The target is a bacterial protein-L-isoaspartate O-methyltransferase: MGTKNQAMLFRDREDAARQLAAKLGKLKDQHPLVLAIPRGGVPMGRSIADAINGEFDIVLVRKLRAPGHPEFAVGAVDEHGTMQVADYAAAVGADDDYLLREKETQMSVIRERRKIYTPHRSSINPAGRTIVVVDDGLATGATMMAALNMLRQSNPPRLICAIPVAAPDSLRKVEALVDEVICLSTPENFQAVGQFYQNFSQVEDEEVIAALEHI

The starting design is a 66-residue minibinder: HKTRKERRLEAMNRRIFEYDDEIFDLDQAIAKLPPGSPARLRVEARRASVVARFVKLYRAYRKLAA

Co-folded model of the target and the binder:
């Protein structure tokens, strides 16, 4: 693939956000809620929310790790303590006592992150909102899928996922969970999100805090 | 340089995630079928079989990794 494939390369997250926002203009009259997956999605989500006249927040979910296999999830938990647990969880050793301890561990992390990022306000209520969930790329999509599953339970009028670049298999899974996906590229040889950006610096907590100062 | 045990654990781990993907796809197929229909019951039975194999593999993985 020649120079045409380089046209899908992003200079940085701001460049990717501008391209995504251009495809979301129809939402300006809907007062959308843009939710970023921290930390990488945050600069993009701020830029998109500003461009489409939306409000901006982060979504904090964490996986409930399987016993003996911390890379595998038996469920997820959100900021409100709502759990979604696989029906086979007990069979793989995640009984009720285990799940309560794992929930408390993950909730402690969630509460610490929210306190760091928005110490003077609570999260924005997603009820009744058109929601756009944003990340800088979709490799495995585990965190994105957890967030979308949790958000779907609140029955938003419209749930949209906006990502500049995704692995094809992960995009397929996200498409099944939302009303609409906006995705700019689905390259075949997807190894890491950063490979599609000329500049892909780590997003620091200070940048997240600053982005969240305005609703 | 990986040992024979390490190679076995890696293969089991890849299969664990393949089962996870398969269960996801079966859940999507079930959601598209009328409750109680013969087609849905067949997919539900297949899902139950896949889950059983996944649980057996997961337990073997934990035992070997211990």
């Amino acid at each position: 693939m020649g120079t045409k494939n380089q046209a899908m390369l992003f200079r940085d997250r701001e460049d990717a956000a501008r391209q995504l926002a251009a495809k979301l203009g129809k939402l300006k009259d809907q007062h959308p809620l843009v939710l970023a997956i921290p930390r990488g999605g945050v600069p993009m989500g701020r830029s998109i929310a500003d461009a489409i006249n939306g409000e901006f927040d982060i979504v904090l979910v964490r996986k409930l790790r399987a016993p003996g296999h911390p890379e595998f999830a038996v469920g997820a938990v959100d900021e409100h303590g709502t759990m979604q647990v696989a029906d086979y969880a007990a069979a793989v050793g995640a009984d009720d006592d285990y799940l309560l301890r794992e929930k408390e561990t993950q909730m402690s992390v969630i509460r610490e992150r929210r306190k760091i990022y928005t110490p003077h306000r609570s999260s924005i209520n997603p009820a009744g909102r058109t929601i756009v969930v944003v990340d800088d790329g979709l490799a495995t999509g585990a965190t994105m899928m957890a967030a979308l599953n949790m958000l779907r339970q609140s029955n938003p009028p419209r749930l949209i996922c906006a990502i500049p670049v995704a692995a094809p298999d992960s995009l397929r899974k996200v498409e099944a969970l939302v009303d609409e996906v906006i995705c700019l590229s689905t390259p075949e040889n997807f190894q890491a999100v950063g490979q599609f950006y000329q500049n892909f610096s780590q997003v620091e907590d200070e940048e997240v805090i600053a982005a969240l100062e305005h609703i | 340089h990986k040992t024979r045990k390490e190679r076995r654990l890696e293969a089991m781990n890849r299969r664990i995630f393949e089962y996870d993907d398969e269960i996801f796809d079966l859940d999507q197929a079930i959601a598209k079928l009328p409750p109680g229909s013969p087609a849905r019951l067949r997919v539900e039975a297949r899902r139950a079989s896949v889950v059983a194999r996944f649980v057996k593999l997961y337990r073997a993985y934990r035992k070997l990794a211990a």

The binder lays two helices across the site. Its first helix runs from the target's loop residues His69 and Phe72 to a helical patch formed by Arg172, Lys173, Ala176 and Leu177. Its second helix meets the same loop, including Ala66 and Pro67, and the target's stretch from Asp87 to Val92.

Each trial makes one swap in the template, the best design so far, and is ranked against it. All structures and binding effects here are computed predictions, not laboratory measurements.

## Trial 1: Phe17 to Asn

Asparagine in place of Phe17, on the binder's first helix, has a negative predicted effect. The phenylalanine rests against the target's His69 and Phe72, and a small polar amide is probably a poor partner for those rings. The variant cannot be placed reliably on the target, so its own contacts are unknown.

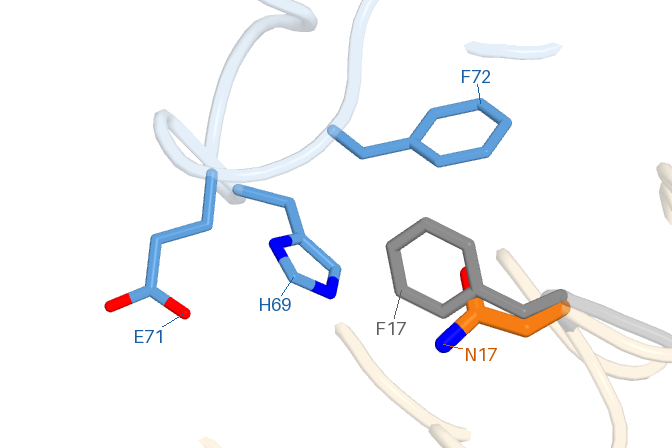
Asparagine (orange) in place of Phe17 (gray), with the target's His69, Glu71 and Phe72 in blue. These views use one predicted model apiece and draw its polar contacts as dashes; the discussion ignores those that don't recur across predictions.

## Trial 2: Arg59 to Lys

With lysine in place of Arg59 on the second helix, predicted affinity is about the same. Arginine donates a hydrogen bond to the backbone of the target's Ala91, while lysine only grazes that residue. The bond apparently contributes little, and the template keeps arginine.

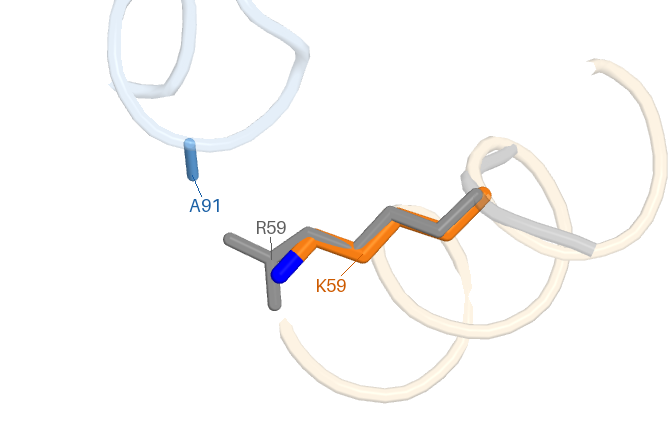
Lysine in place of Arg59, beside the target's Ala91.

## Trial 3: Phe54 to Tyr

Tyrosine in place of Phe54, on the second helix, comes out far behind in the prediction. The original ring sits against the target's Phe72 and Tyr88. Tyrosine adds only a hydroxyl, which may lack room or a hydrogen-bond partner there, although the modelled complex is too uncertain to show this.

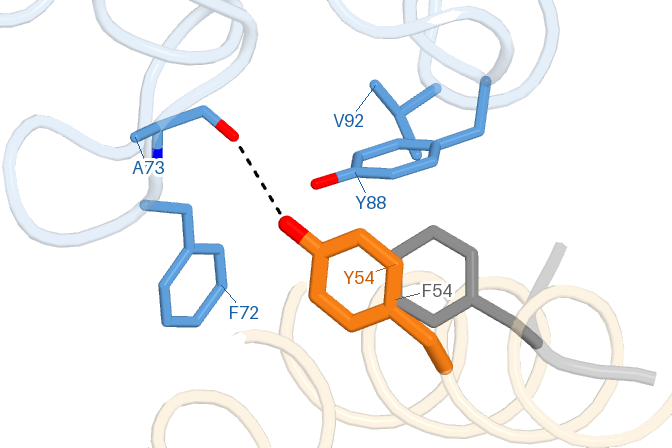
Tyrosine in place of Phe54, with the target's Phe72, Ala73, Tyr88 and Val92.

## Trial 4: Pro35 to Glu

Glutamate in place of Pro35 leaves the prediction essentially unchanged. This position lies in the loop joining the binder's helices, where neither side chain makes lasting contact with the target. That probably explains why the added charge goes unnoticed. The starting design remains the template.

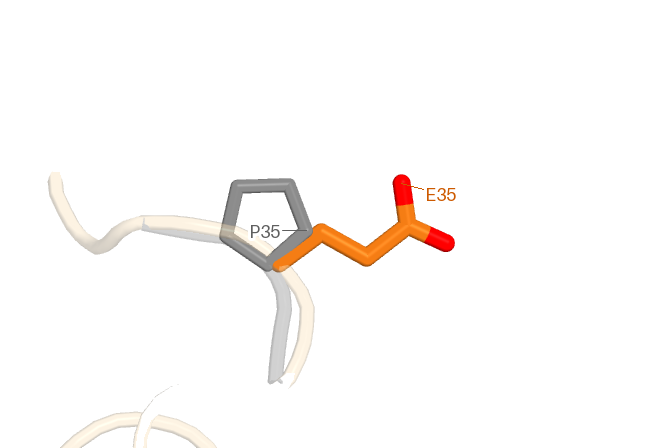
Glutamate in place of Pro35, with no target residue near enough to be drawn.

## Trial 5: Tyr58 to Phe

With phenylalanine in place of Tyr58 on the second helix, the modelled interaction gets stronger. Tyrosine lies against the target's Ala66, His69 and Val92 and hydrogen-bonds to the backbone of Pro67. Phenylalanine gives up that bond, keeps the other contacts and also reaches the target's Phe72. Nearby, the binder's Phe17 loses touch with the target's His69.

Without its hydroxyl, the ring may settle better into this largely nonpolar pocket, outweighing both losses. Phe58 joins the template.

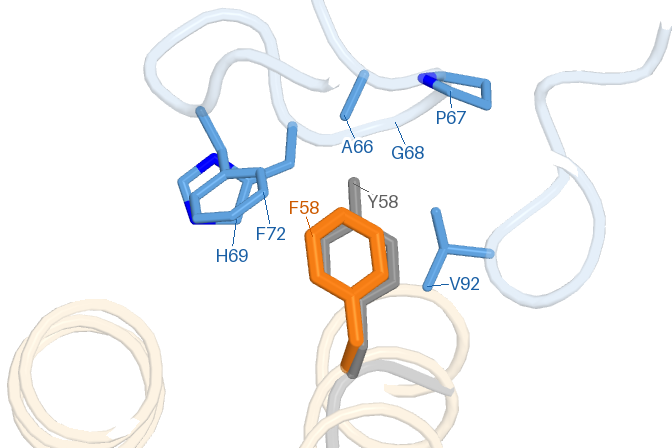
Phenylalanine in place of Tyr58, among the target's Ala66, Pro67, Gly68, His69, Phe72 and Val92.

## Trial 6: Phe17 to Lys

The variant with lysine in place of Phe17 is expected to be a weaker binder than the new template. The swap removes a ring that leans on the target's Phe72 and brings a positive charge close to the target's Lys173. Repulsion may contribute, but neutral asparagine also falls behind here, so lost ring packing is the simpler shared explanation.

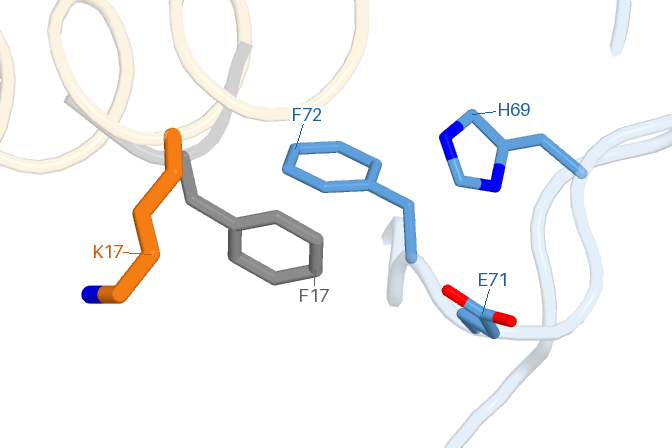
Lysine in place of Phe17, with the target's His69, Glu71 and Phe72.

## Trial 7: Phe54 to Tyr, alongside Phe58

Tyrosine in place of Phe54, now in the template carrying Phe58, again makes predicted affinity much lower. Phenylalanine still nestles against the target's Phe72 and Tyr88, whereas the tyrosine variant finds no dependable binding arrangement. The same result in both backgrounds suggests that the hydroxyl's immediate surroundings are the problem.

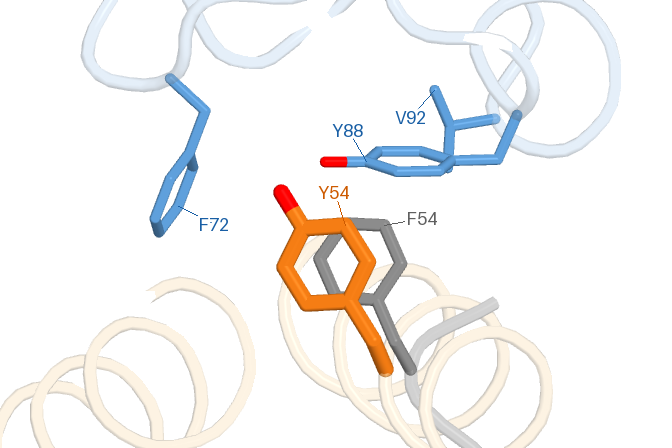
Tyrosine in place of Phe54, with the target's Phe72, Tyr88 and Val92.

## Trial 8: Tyr61 to Asn

Asparagine in place of Tyr61, near the end of the second helix, has a strongly negative predicted effect. Tyrosine presses against the target's His69, which the shorter asparagine hardly reaches. The binder's neighboring Arg62 also stops packing against the target's Pro67. A large ring here seems to help seat this end of the helix on the target's loop.

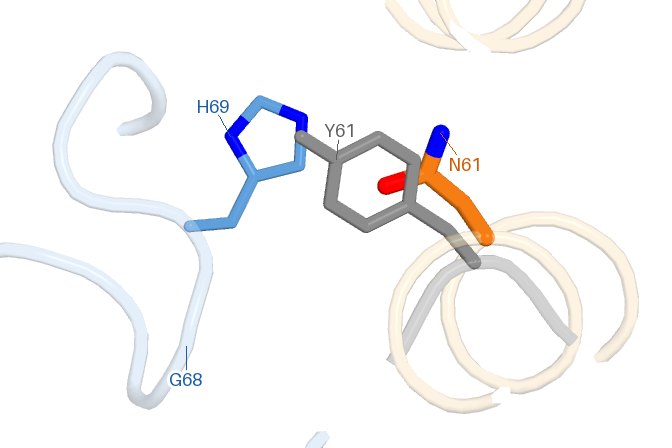
Asparagine in place of Tyr61, next to the target's Gly68 and His69.

## Trial 9: Phe58 to Val

With valine in place of Phe58, the modelled interaction gets much weaker. The ring spans the target's Ala66, His69, Phe72 and Val92, but valine reaches only Val92. The binder's Arg62 also loses a hydrogen bond to the target's Pro67 backbone. A new contact between the binder's Val55 and the target's Val92 does not compensate, and valine is probably too small for the pocket.

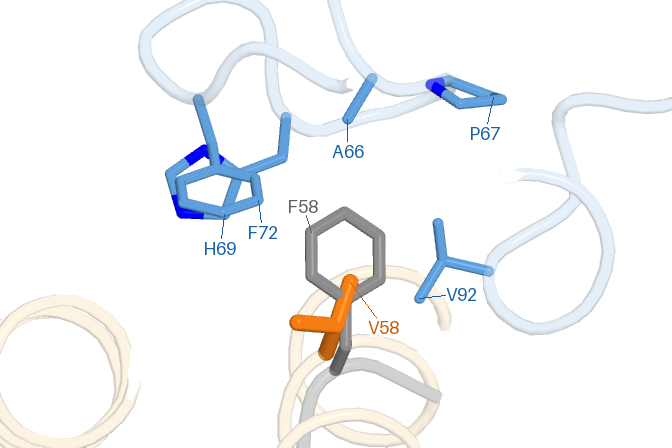
Valine in place of Phe58, among the target's Ala66, Pro67, His69, Phe72 and Val92.

## Trial 10: Asp25 to Phe

Phenylalanine in place of Asp25, on the first helix, comes out far ahead in the prediction. Aspartate forms a salt bridge with the target's Arg172, while the new ring lies against both Arg172 and Lys173. The binder's Asp21 now packs against that lysine too, in addition to their existing salt bridge.

Arginine and lysine carry their charges on long hydrocarbon stems. Covering those stems may be worth more than a surface salt bridge, which has to compete with water. Phe25 is carried forward with Phe58.

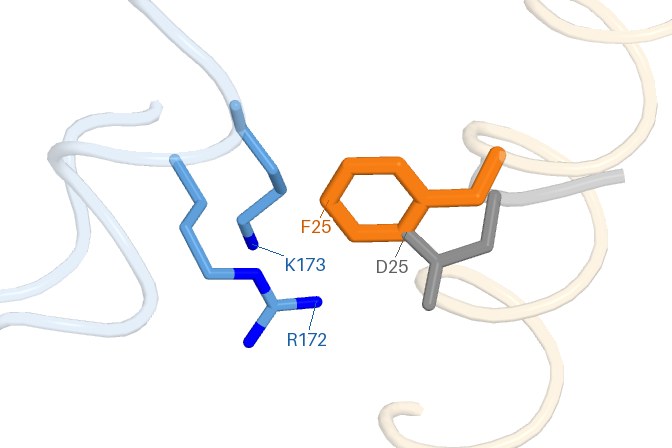
Phenylalanine in place of Asp25, beside the target's Arg172 and Lys173.

## Trial 11: Ile16 to Thr

With threonine in place of Ile16 on the first helix, predicted affinity is lower. Both side chains touch the target's Phe72, though the smaller, more polar threonine probably covers it less well. The binder's distant Arg62 also loses its hydrogen bond to the target's Pro67 backbone, for reasons the contacts do not reveal.

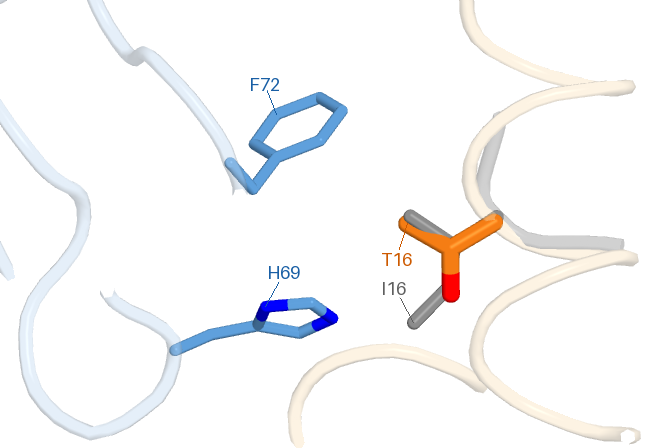
Threonine in place of Ile16, with the target's His69 and Phe72.

## Trial 12: Val55 to Phe

A design with phenylalanine in place of Val55, on the second helix, is expected to be a much weaker binder. Valine fits against the target's Ala91, where a bulky ring may have too little room. Crowding remains an inference, because the prediction gives no trustworthy placement for this variant.

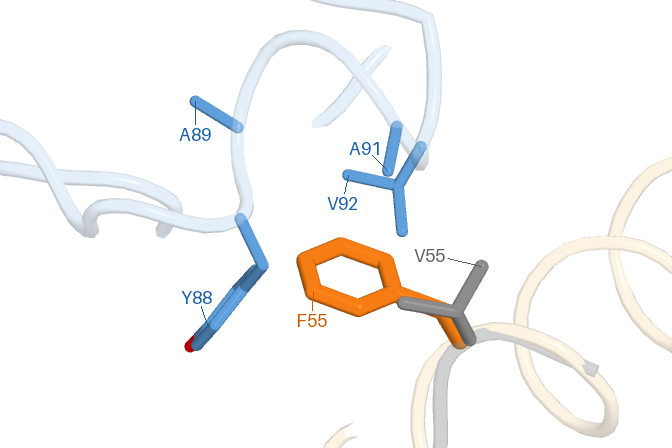
Phenylalanine in place of Val55, overlaid on the template's pose, with the target's Tyr88, Ala89, Ala91 and Val92.

## Trial 13: Arg59 to Gln

Glutamine in place of Arg59 has a roughly neutral predicted effect. Like arginine, it hydrogen-bonds to the backbone of the target's Ala91. Together with the lysine result, this suggests that neither the charge nor the bond is essential on its own. Arginine stays in the template.

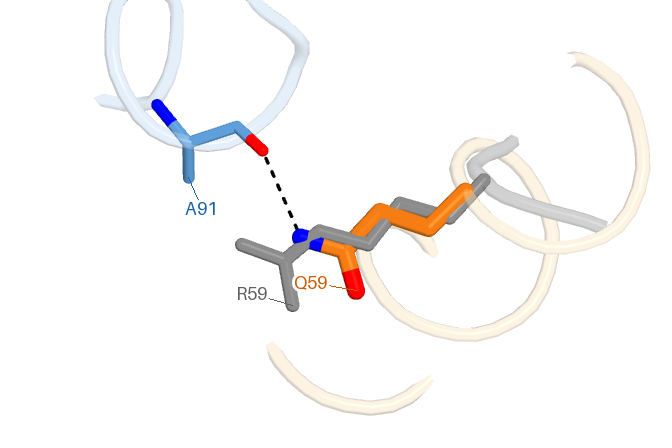
Glutamine in place of Arg59, beside the target's Ala91.

## Trial 14: Gln28 to Met

Methionine in place of Gln28, on the first helix, comes out about level in the prediction. The two side chains are similar in length, and each rests on the target's Ala176. Making this contact less polar appears to add little, so the swap is not kept.

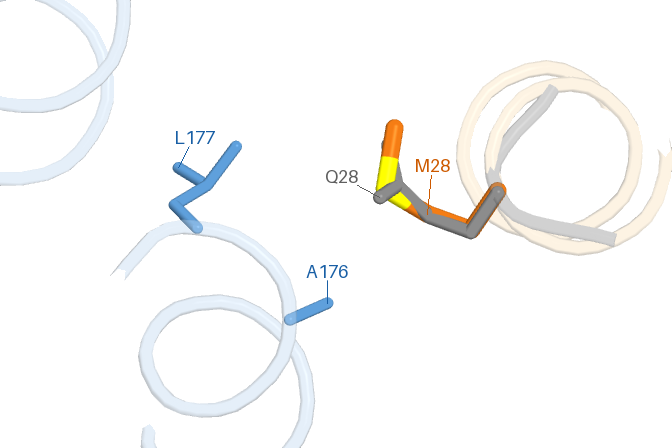
Methionine in place of Gln28, with the target's Ala176 and Leu177.

## Trial 15: Phe58 to Leu

Leucine in place of Phe58 makes the modelled interaction much weaker. It retains the ring's contacts with the target's Phe72 and Val92 but misses Ala66 and His69. As with valine, the binder's Val55 picks up the target's Val92, and the binder's Arg62 loses its bond to the target's Pro67 backbone. A hydrophobic side chain alone seems insufficient without the reach and flat face of a ring.

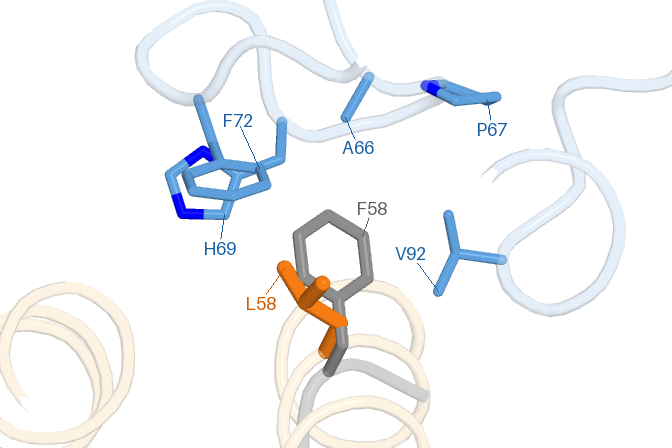
Leucine in place of Phe58, among the target's Ala66, Pro67, His69, Phe72 and Val92.

## What this target wants from a binder

The top-ranked design has phenylalanine in place of both Asp25 and Tyr58, and it comes out far ahead of the start in the prediction: HKTRKERRLEAMNRRIFEYDDEIFFLDQAIAKLPPGSPARLRVEARRASVVARFVKLFRAYRKLAA

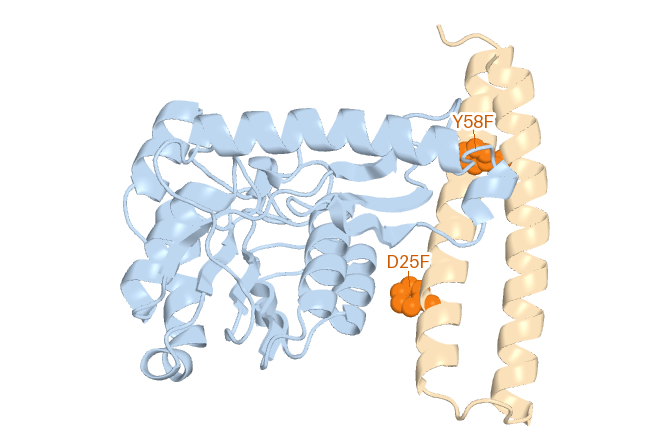
The final complex, with the target in pale blue, the binder in pale orange, and the binder's Phe25 and Phe58 as orange spheres.

The predictions favor nonpolar, mostly aromatic side chains around the target's His69, Phe72, Tyr88 and Val92. The binder supplies these through Ile16, Phe17, Phe54, Phe58 and Tyr61. At the target's Arg172 and Lys173, they favor a ring over an acid at binder position 25. The binder's Asp21 and Phe24 also engage Lys173, though no trial tests their contributions.

Among the side chains tried, those to avoid for predicted affinity are tyrosine at binder position 54, valine or leucine at 58, a bulky ring replacing the compact Val55, and polar or charged replacements at 16, 17 and 61. Tyrosine at 58 also trails phenylalanine, despite its hydrogen bond. Binder positions 28, 35 and 59 tolerate the swaps tested. Overall, the predictions favor well-fitted nonpolar packing at this site, even where it replaces a hydrogen bond or a salt bridge.